# Side-chain requirements for a minibinder against a bacterial DUF6948 protein

The chosen site on this bacterial DUF6948 domain-containing protein is built mostly from loops, which mix aromatic rings, charged side chains and exposed backbone. A binder must cover the rings while finding partners for the polar groups it removes from water. All structures and binding effects described here were computed, and none was measured.

Target sequence: MIGKTCIIRTNSAGVFLGTVKERKGKEVLLTDARRIWYWDGAATLSQLANEGTSKPGNCKFPAPVAEVLLTEAIEIIPATEAAIASIAAVPAWKK

Starting design, a 93-residue helical minibinder: SERVKELLEETKKLREEAKKYVGDDILEPIGKMIKKMEEVIDEPDDALIAELLMRLANVLDFLAEEVEGSEELKEKIEALRKEIVEEEEKVSQ

Structure prediction before any mutation:
């Protein structure tokens, strides 16, 4: 998983897309990480990881952060190149 | 299941209470998740219900963080989120 861009589901901090820099137990250090808060255009996390979103304008994903340490990852799903590009096309959600 | 329906009704109640503290940009996605749950709640598809429960917990994590000025409401949302995760685990077994 190291060096791969993945969707990470956490126990209590939500869902992220990011590049896995380090793993230790349940801890995952992500670079270029983006929170996946609300989405349309995919029925499941698996579809999102494989295909991305068919409705990027309906999604609300905050702007990426350079790093985040997730302390309790429970699923790590490698994302396809198509999914990464699709998610990157979602505009940054700003107030 | 009756438990999922109870959790959905509590979600609606806490969303109404949250209107005093957060704006529509946060409330609207939660409303959309409620509608998605309502569309499938009478369909016996455990995998779909489990996925939507996970997504509901995900949006509630953010709501709890964004509620400022009511620790009581924040605690209620966090408690609801935990109950939703517990139900997701049961449905997934």
């Amino acid at each position: 998983m190291i060096g791969k861009t993945c969707i990470i589901r956490t126990n209590s901090a939500g869902v992220f897309l990011g590049t896995v820099k380090e793993r230790k137990g349940k801890e995952v250090l992500l670079t270029d990480a983006r929170r996946i808060w609300y989405w349309d255009g995919a029925a499941t996390l698996s579809q999102l990881a494989n295909e991305g979103t068919s409705k990027p304008g309906n999604c609300k994903f905050p702007a990426p952060v350079a790093e985040v340490l997730l302390t309790e990852a429970i699923e790590i799903i490698p994302a396809t190149e198509a999914a990464i590009a699709s998610i990157a096309a979602v505009p940054a959600w700003k107030k | 299941s009756e438990r999922v329906k109870e959790l959905l009704e509590e979600t609606k109640k806490l969303r109404e209470e949250a209107k005093k503290y957060v704006g529509d940009d946060i409330l609207e996605p939660i409303g959309k998740m409620i509608k998605k749950m309502e569309e499938v709640i009478d369909e016996p598809d455990d995998a779909l219900i489990a996925e939507l429960l996970m997504r509901l917990a995900n949006v509630l994590d953010f709501l709890a963080e964004e509620v400022e000025g009511s620790e009581e409401l924040k605690e209620k949302i966090e408690a609801l989120r935990k109950e939703i995760v517990e139900e997701e685990e049961k449905v997934s077994q």

The binder initially rested its second and third helices against the target's Trp37, Tyr38, Trp39 and Trp93, while its fourth reached Arg9, Asn11 and Ser12. Each variant was made from the running best and compared with it. Throughout, replaced residues belong to the binder and their contact partners to the target.

## 1. Ile26Leu + Lys36Glu

In helix 2, Ile26 lay against Trp37 and Trp93, while Lys36 touched Tyr38 and formed a salt bridge with Asp40. Predicted binding was reduced. Leu26 kept both tryptophans, but Glu36 had no steady partner, suggesting that an acid was poorly suited to the neighbourhood of the target's Asp40.

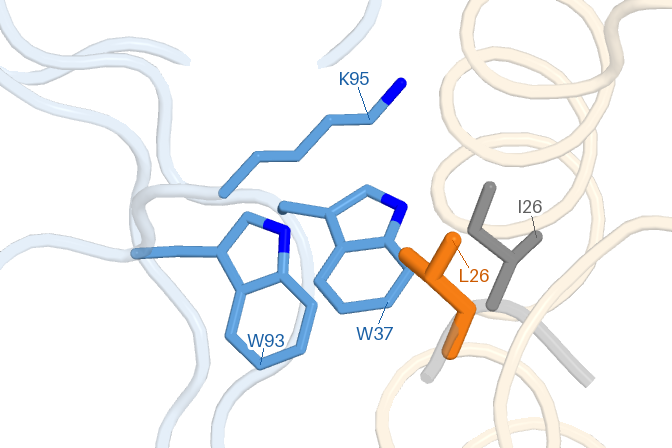
Ile26Leu near the target's Trp37, Trp93 and Lys95, with the old side chain gray, the new one orange and target residues blue. Dashes in these pictures mark polar contacts in a single prediction; a bond that most other predictions lack is treated as absent in the text.

## 2. Pro29Met + Asp61Asn

Pro29 contacted Trp37, Tyr38 and Lys60, and Asp61, in helix 3, grazed the Ser12–Gly14 loop. This variant was predicted to bind more tightly and became the running best. Met29 exchanged Trp37 for Trp93, and Asn61 settled against Ala13 and Trp37, although the binder's Ile26 lost its contacts. A neutral amide is probably easier to bury than a carboxylate, but either replacement could have been responsible.

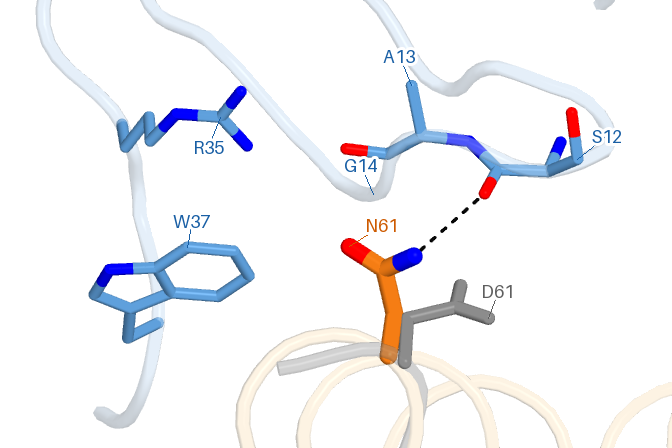
Asp61Asn beside the target's Ser12, Ala13, Gly14, Arg35 and Trp37.

## 3. Ile26Glu + Glu51Trp + Asn58Asp

Ile26 now lacked a steady partner. In helix 3, Glu51 touched Thr44 and hydrogen-bonded to the Leu45 backbone, while Asn58 bonded to the backbone of Val15, Ile36 and Trp37. The modelled interaction got far weaker, and no reliable pose emerged. Aspartate lacks asparagine's side-chain hydrogen-bond donor, a plausible cause, though the bulky Trp51 or charged Glu26 may also have contributed.

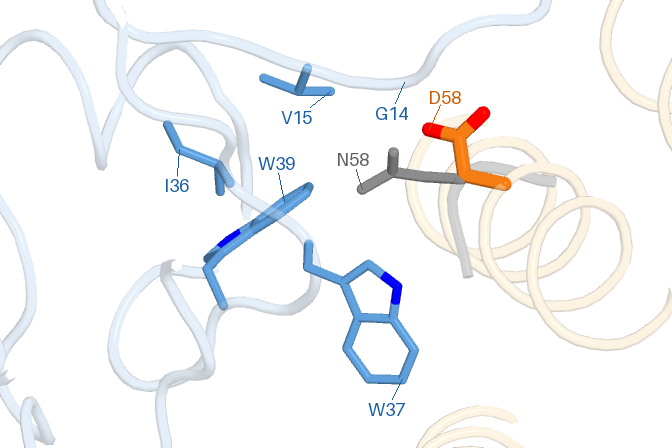
Asn58Asp among the target's Gly14, Val15, Ile36, Trp37 and Trp39.

## 4. Lys32Arg + Arg55Met

Lys32 leaned on Tyr38, and Arg55 both packed against Trp39 and hydrogen-bonded to its backbone. The pair was predicted to be deleterious. Arg32 retained Tyr38, and Met55 touched Tyr38 and Trp39 without the backbone bond. The binder's Asn58 also lost Val15. Nonpolar contact apparently did not make up for the missing hydrogen bonds.

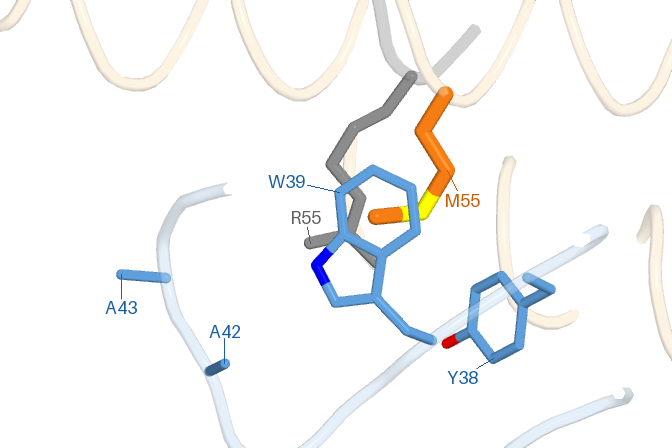
Arg55Met with the target's Tyr38, Trp39, Ala42 and Ala43.

## 5. Glu51Pro + Glu66Ile

Glu51 engaged Thr44 and Leu45, while Glu66, further along helix 3, paired with Lys95. The variant was predicted to bind more weakly. Pro51 made no lasting contact, and Ile66 gave up the salt bridge for packing on Trp93 and a backbone hydrogen bond to Lys95. Losing both acids may explain the result, and proline could also have strained the helix.

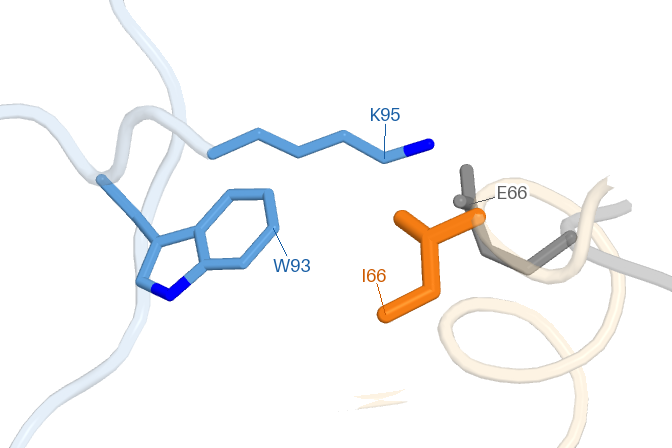
Glu66Ile near the target's Trp93 and Lys95.

## 6. Asp25Ser + Phe62Asn + Glu66Gln

Asp25 touched and hydrogen-bonded to Trp93, Phe62 lay against Trp37 and Trp93, and Glu66 paired with Lys95. Predicted binding was sharply reduced, leaving the binder's placement uncertain. Removing a ring and both charges probably left too little to hold this end of the site.

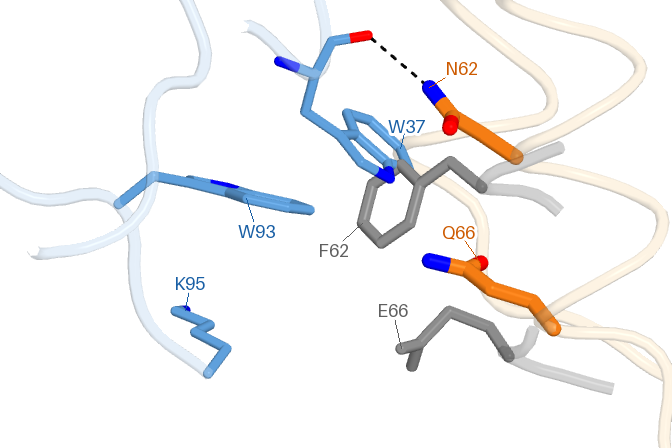
Phe62Asn + Glu66Gln with the target's Trp37, Trp93 and Lys95.

## 7. Asp25Glu + Phe62Trp

Asp25 and Phe62 shared Trp93 as a partner, and Phe62 also met Trp37. The modelled interaction got stronger, and both replacements were carried forward. Glu25 kept its hold on Trp93 and added a salt bridge to Lys60, while Trp62 covered both tryptophans and Lys60. The longer acid and broader ring seemingly extended the reach of chemistry already present.

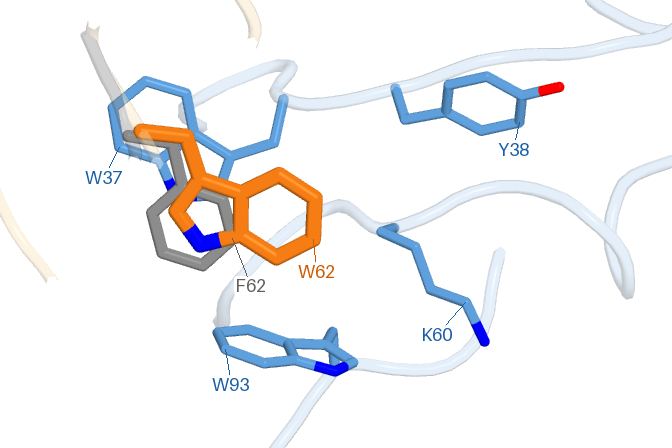
Phe62Trp among the target's Trp37, Tyr38, Lys60 and Trp93.

## 8. Glu65Asp + Glu88Ser

Glu65 touched Trp37 and formed a salt bridge with Arg35, while Glu88, in helix 4, formed one with Arg9. These replacements were expected to hurt considerably. Asp65 kept only Trp37, and Ser88 lost steady contact. The shorter side chains probably fell short of the arginines, and a new bridge from the binder's Glu51 to Arg9 did not compensate.

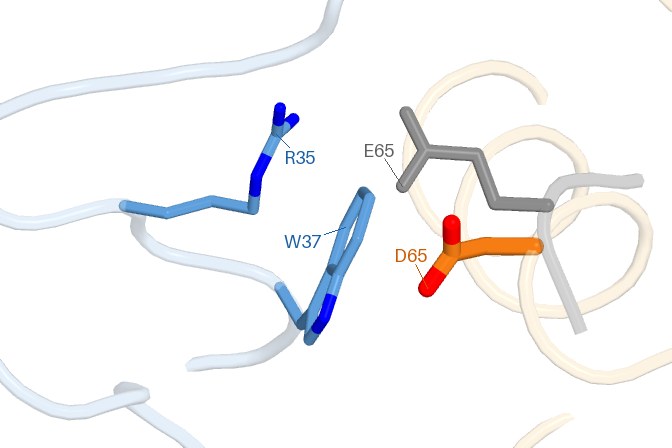
Glu65Asp beside the target's Arg35 and Trp37.

## 9. Glu25Lys + Asn58Leu + Val59Gly

Glu25 held Lys60 and Trp93, Asn58 bonded to the target backbone, and Val59 only brushed Trp37 and Tyr38. The combination was predicted to be strongly deleterious and yielded no dependable pose. Each replacement offered a possible cause: lysine could repel the target's Lys60, leucine has no polar side-chain groups, and glycine tends to destabilize helices.

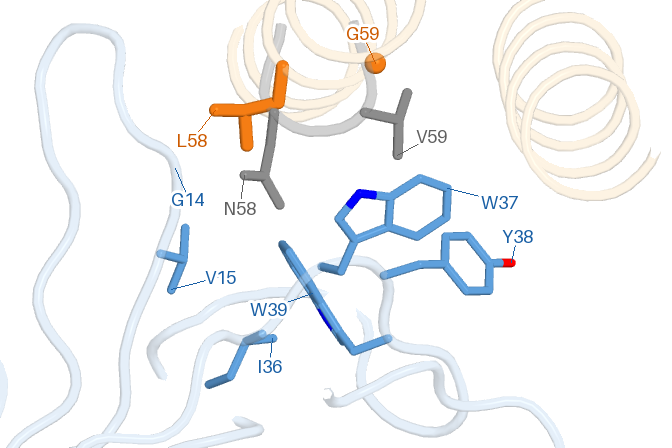
Asn58Leu + Val59Gly near the target's Gly14, Val15 and Ile36–Trp39.

## 10. Glu25Leu + Trp62Ser

Both Glu25 and Trp62 contacted Lys60 and Trp93, with Trp62 also covering Trp37. Much weaker binding was predicted, and the complex could not be modelled with confidence. Serine presumably left the aromatic patch uncovered, while leucine could not supply the salt bridge.

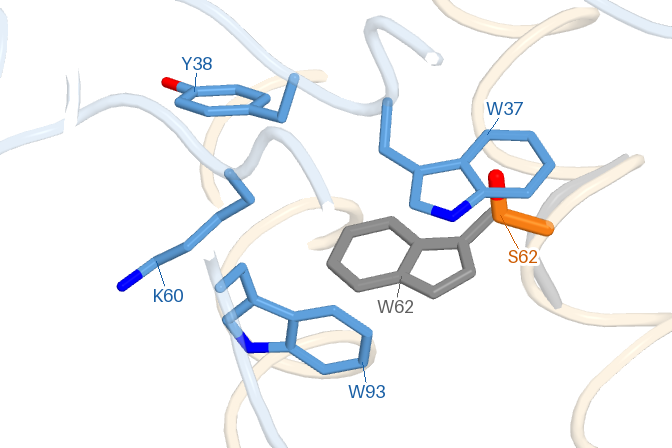
Trp62Ser, laid onto the earlier design's pose, with the target's Trp37, Tyr38, Lys60 and Trp93.

## 11. Met33Phe + Arg55Ser + Glu66His

Met33 rested on Tyr38, Arg55 gripped Trp39, and Glu66 paired with Lys95. The modelled interaction became much weaker, with no trustworthy arrangement of the chains. Serine was probably too short to take over from arginine, although the rigid Phe33 or the charge lost at position 66 could have mattered as much.

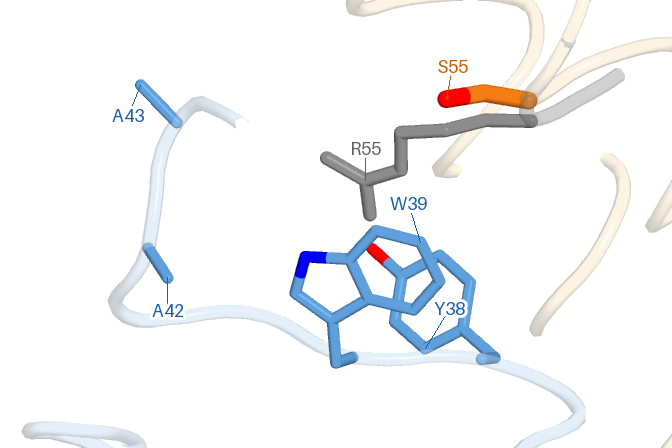
Arg55Ser, laid onto the earlier design's pose, with the target's Tyr38, Trp39, Ala42 and Ala43.

## 12. Thr11Ile + Gly23Pro + Arg81Gln

Neither Thr11, in helix 1, nor Gly23, in a loop, had a steady partner. Arg81, in helix 4, touched Ser12 and bonded to the Asn11 backbone. Predicted binding was improved, making this the running best. Ile11 remained without a partner, Pro23 met Lys95, and Gln81 preserved the arginine's contacts. The binder's Asn61 also gained a bond to the Gly14 backbone. Proline may have stiffened its loop, and glutamine may have eased repulsion from the target's Arg9.

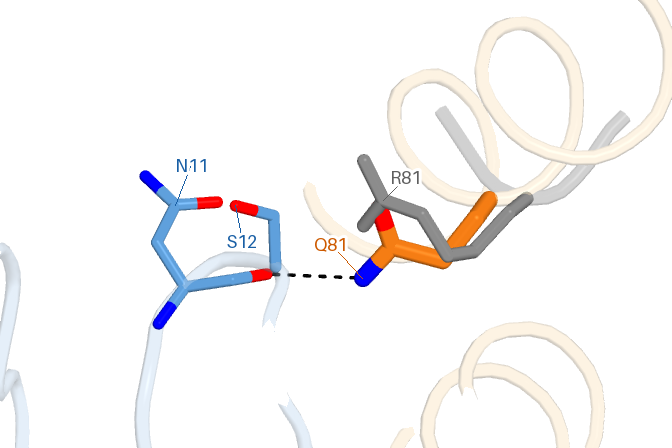
Arg81Gln beside the target's Asn11 and Ser12.

## 13. Arg55Gln + Glu65Ser

Arg55 contacted the ring and backbone of Trp39, and Glu65 now touched only Trp37. Predicted binding was greatly reduced. Both new residues kept these tryptophan partners, but Gln55, like methionine earlier, missed the backbone bond, which may require arginine's long donor side chain. The binder's Lys36 also lost its bridge to Asp40.

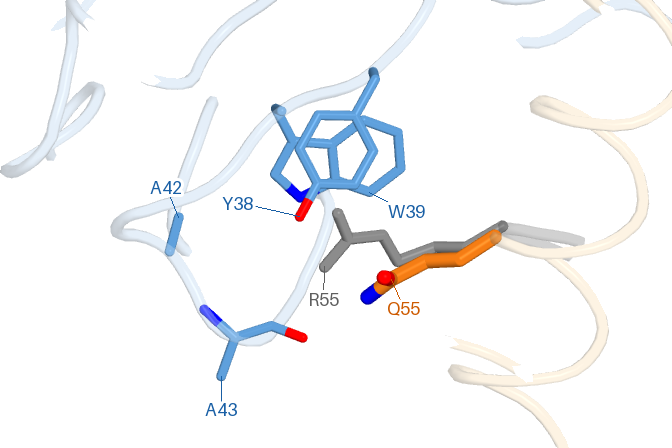
Arg55Gln with the target's Tyr38, Trp39, Ala42 and Ala43.

## 14. Trp62Phe + Glu88Met

Trp62 spanned Trp37, Lys60 and Trp93, and Glu88 paired with Arg9. This variant was predicted to bind far more weakly. Phe62 kept the same partners, whereas Met88 merely skimmed Arg9 and Asn11, and the binder's Glu25 lost its hydrogen bond to Trp93. The missing salt bridge was a likely contributor, as was the smaller ring.

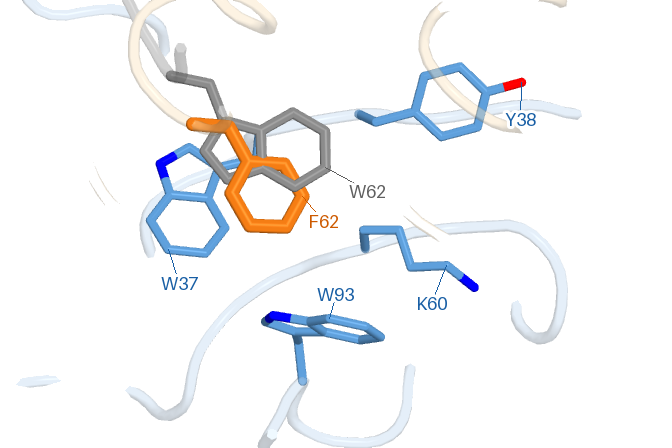
Trp62Phe among the target's Trp37, Tyr38, Lys60 and Trp93.

## 15. Glu65Asp + Glu88Phe

Glu65 lay against Trp37, and Glu88 was bridged to Arg9. The pair was expected to hurt substantially. Asp65 still met Trp37, but Phe88 found no steady partner, and the binder's Asn61 drew away from Ser12 and Gly14. Small, flexible and aromatic side chains at position 88 had now all accompanied large predicted losses, suggesting that its charge mattered.

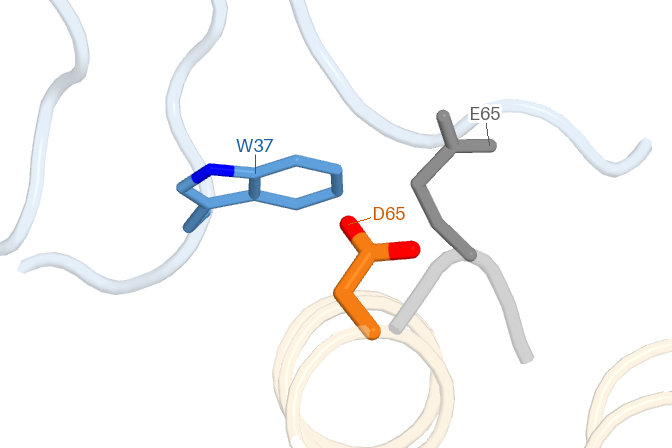
Glu65Asp beside the target's Trp37.

## 16. Met29Pro + Gln81Arg

Met29 touched Tyr38 and Lys60, while Gln81 engaged Asn11 and Ser12. Restoring these starting residues was predicted to be deleterious. Pro29 reached only Tyr38. Arg81 matched the glutamine's contacts, yet the binder's Asn61 lost its bond to Gly14. Methionine's reach or glutamine's neutrality may have been useful, but the two could not be separated.

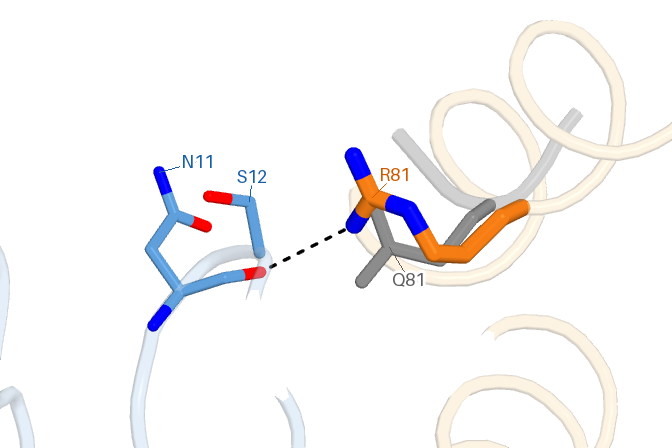
Gln81Arg with the target's Asn11 and Ser12.

## Requirements of the site

Variant 12 was the overall best, combining Thr11Ile + Gly23Pro + Asp25Glu + Pro29Met + Asp61Asn + Phe62Trp + Arg81Gln. It was predicted to bind far more tightly than the starting design, with a confidently modelled interface.

Final sequence: SERVKELLEEIKKLREEAKKYVPDEILEMIGKMIKKMEEVIDEPDDALIAELLMRLANVLNWLAEEVEGSEELKEKIEALQKEIVEEEEKVSQ

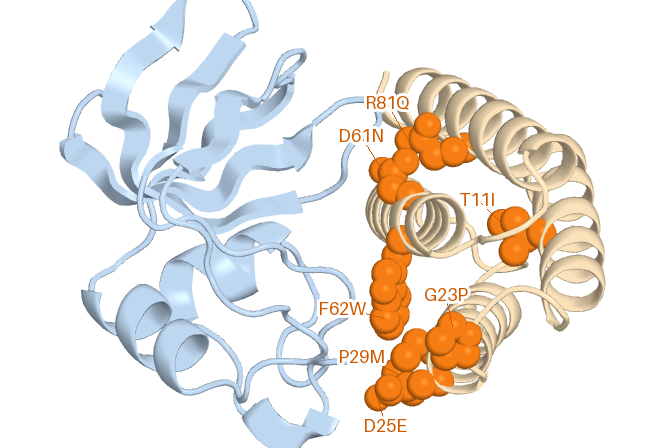
The final complex, with the target pale blue, the binder pale orange and side chains that differ from the start as orange spheres.

Because no replacement was tested alone, individual preferences remained inferences. The predictions favored a large aromatic at binder position 62 against the target's Trp37, Lys60 and Trp93, with methionines at 29 and 33 on Tyr38. For the target's exposed backbone, they favored neutral amides at binder positions 58, 61 and 81, arginine at 55 and glutamate at 51. Around these, they favored complementary charges: the binder's Glu25, Glu66 and Glu88 facing the target's Lys60, Lys95 and Arg9, and its Lys36 facing Asp40. They argued against shrinking the side chains at 62 or 65, neutralizing or reversing the paired charges, and giving up backbone hydrogen bonds for nonpolar contact.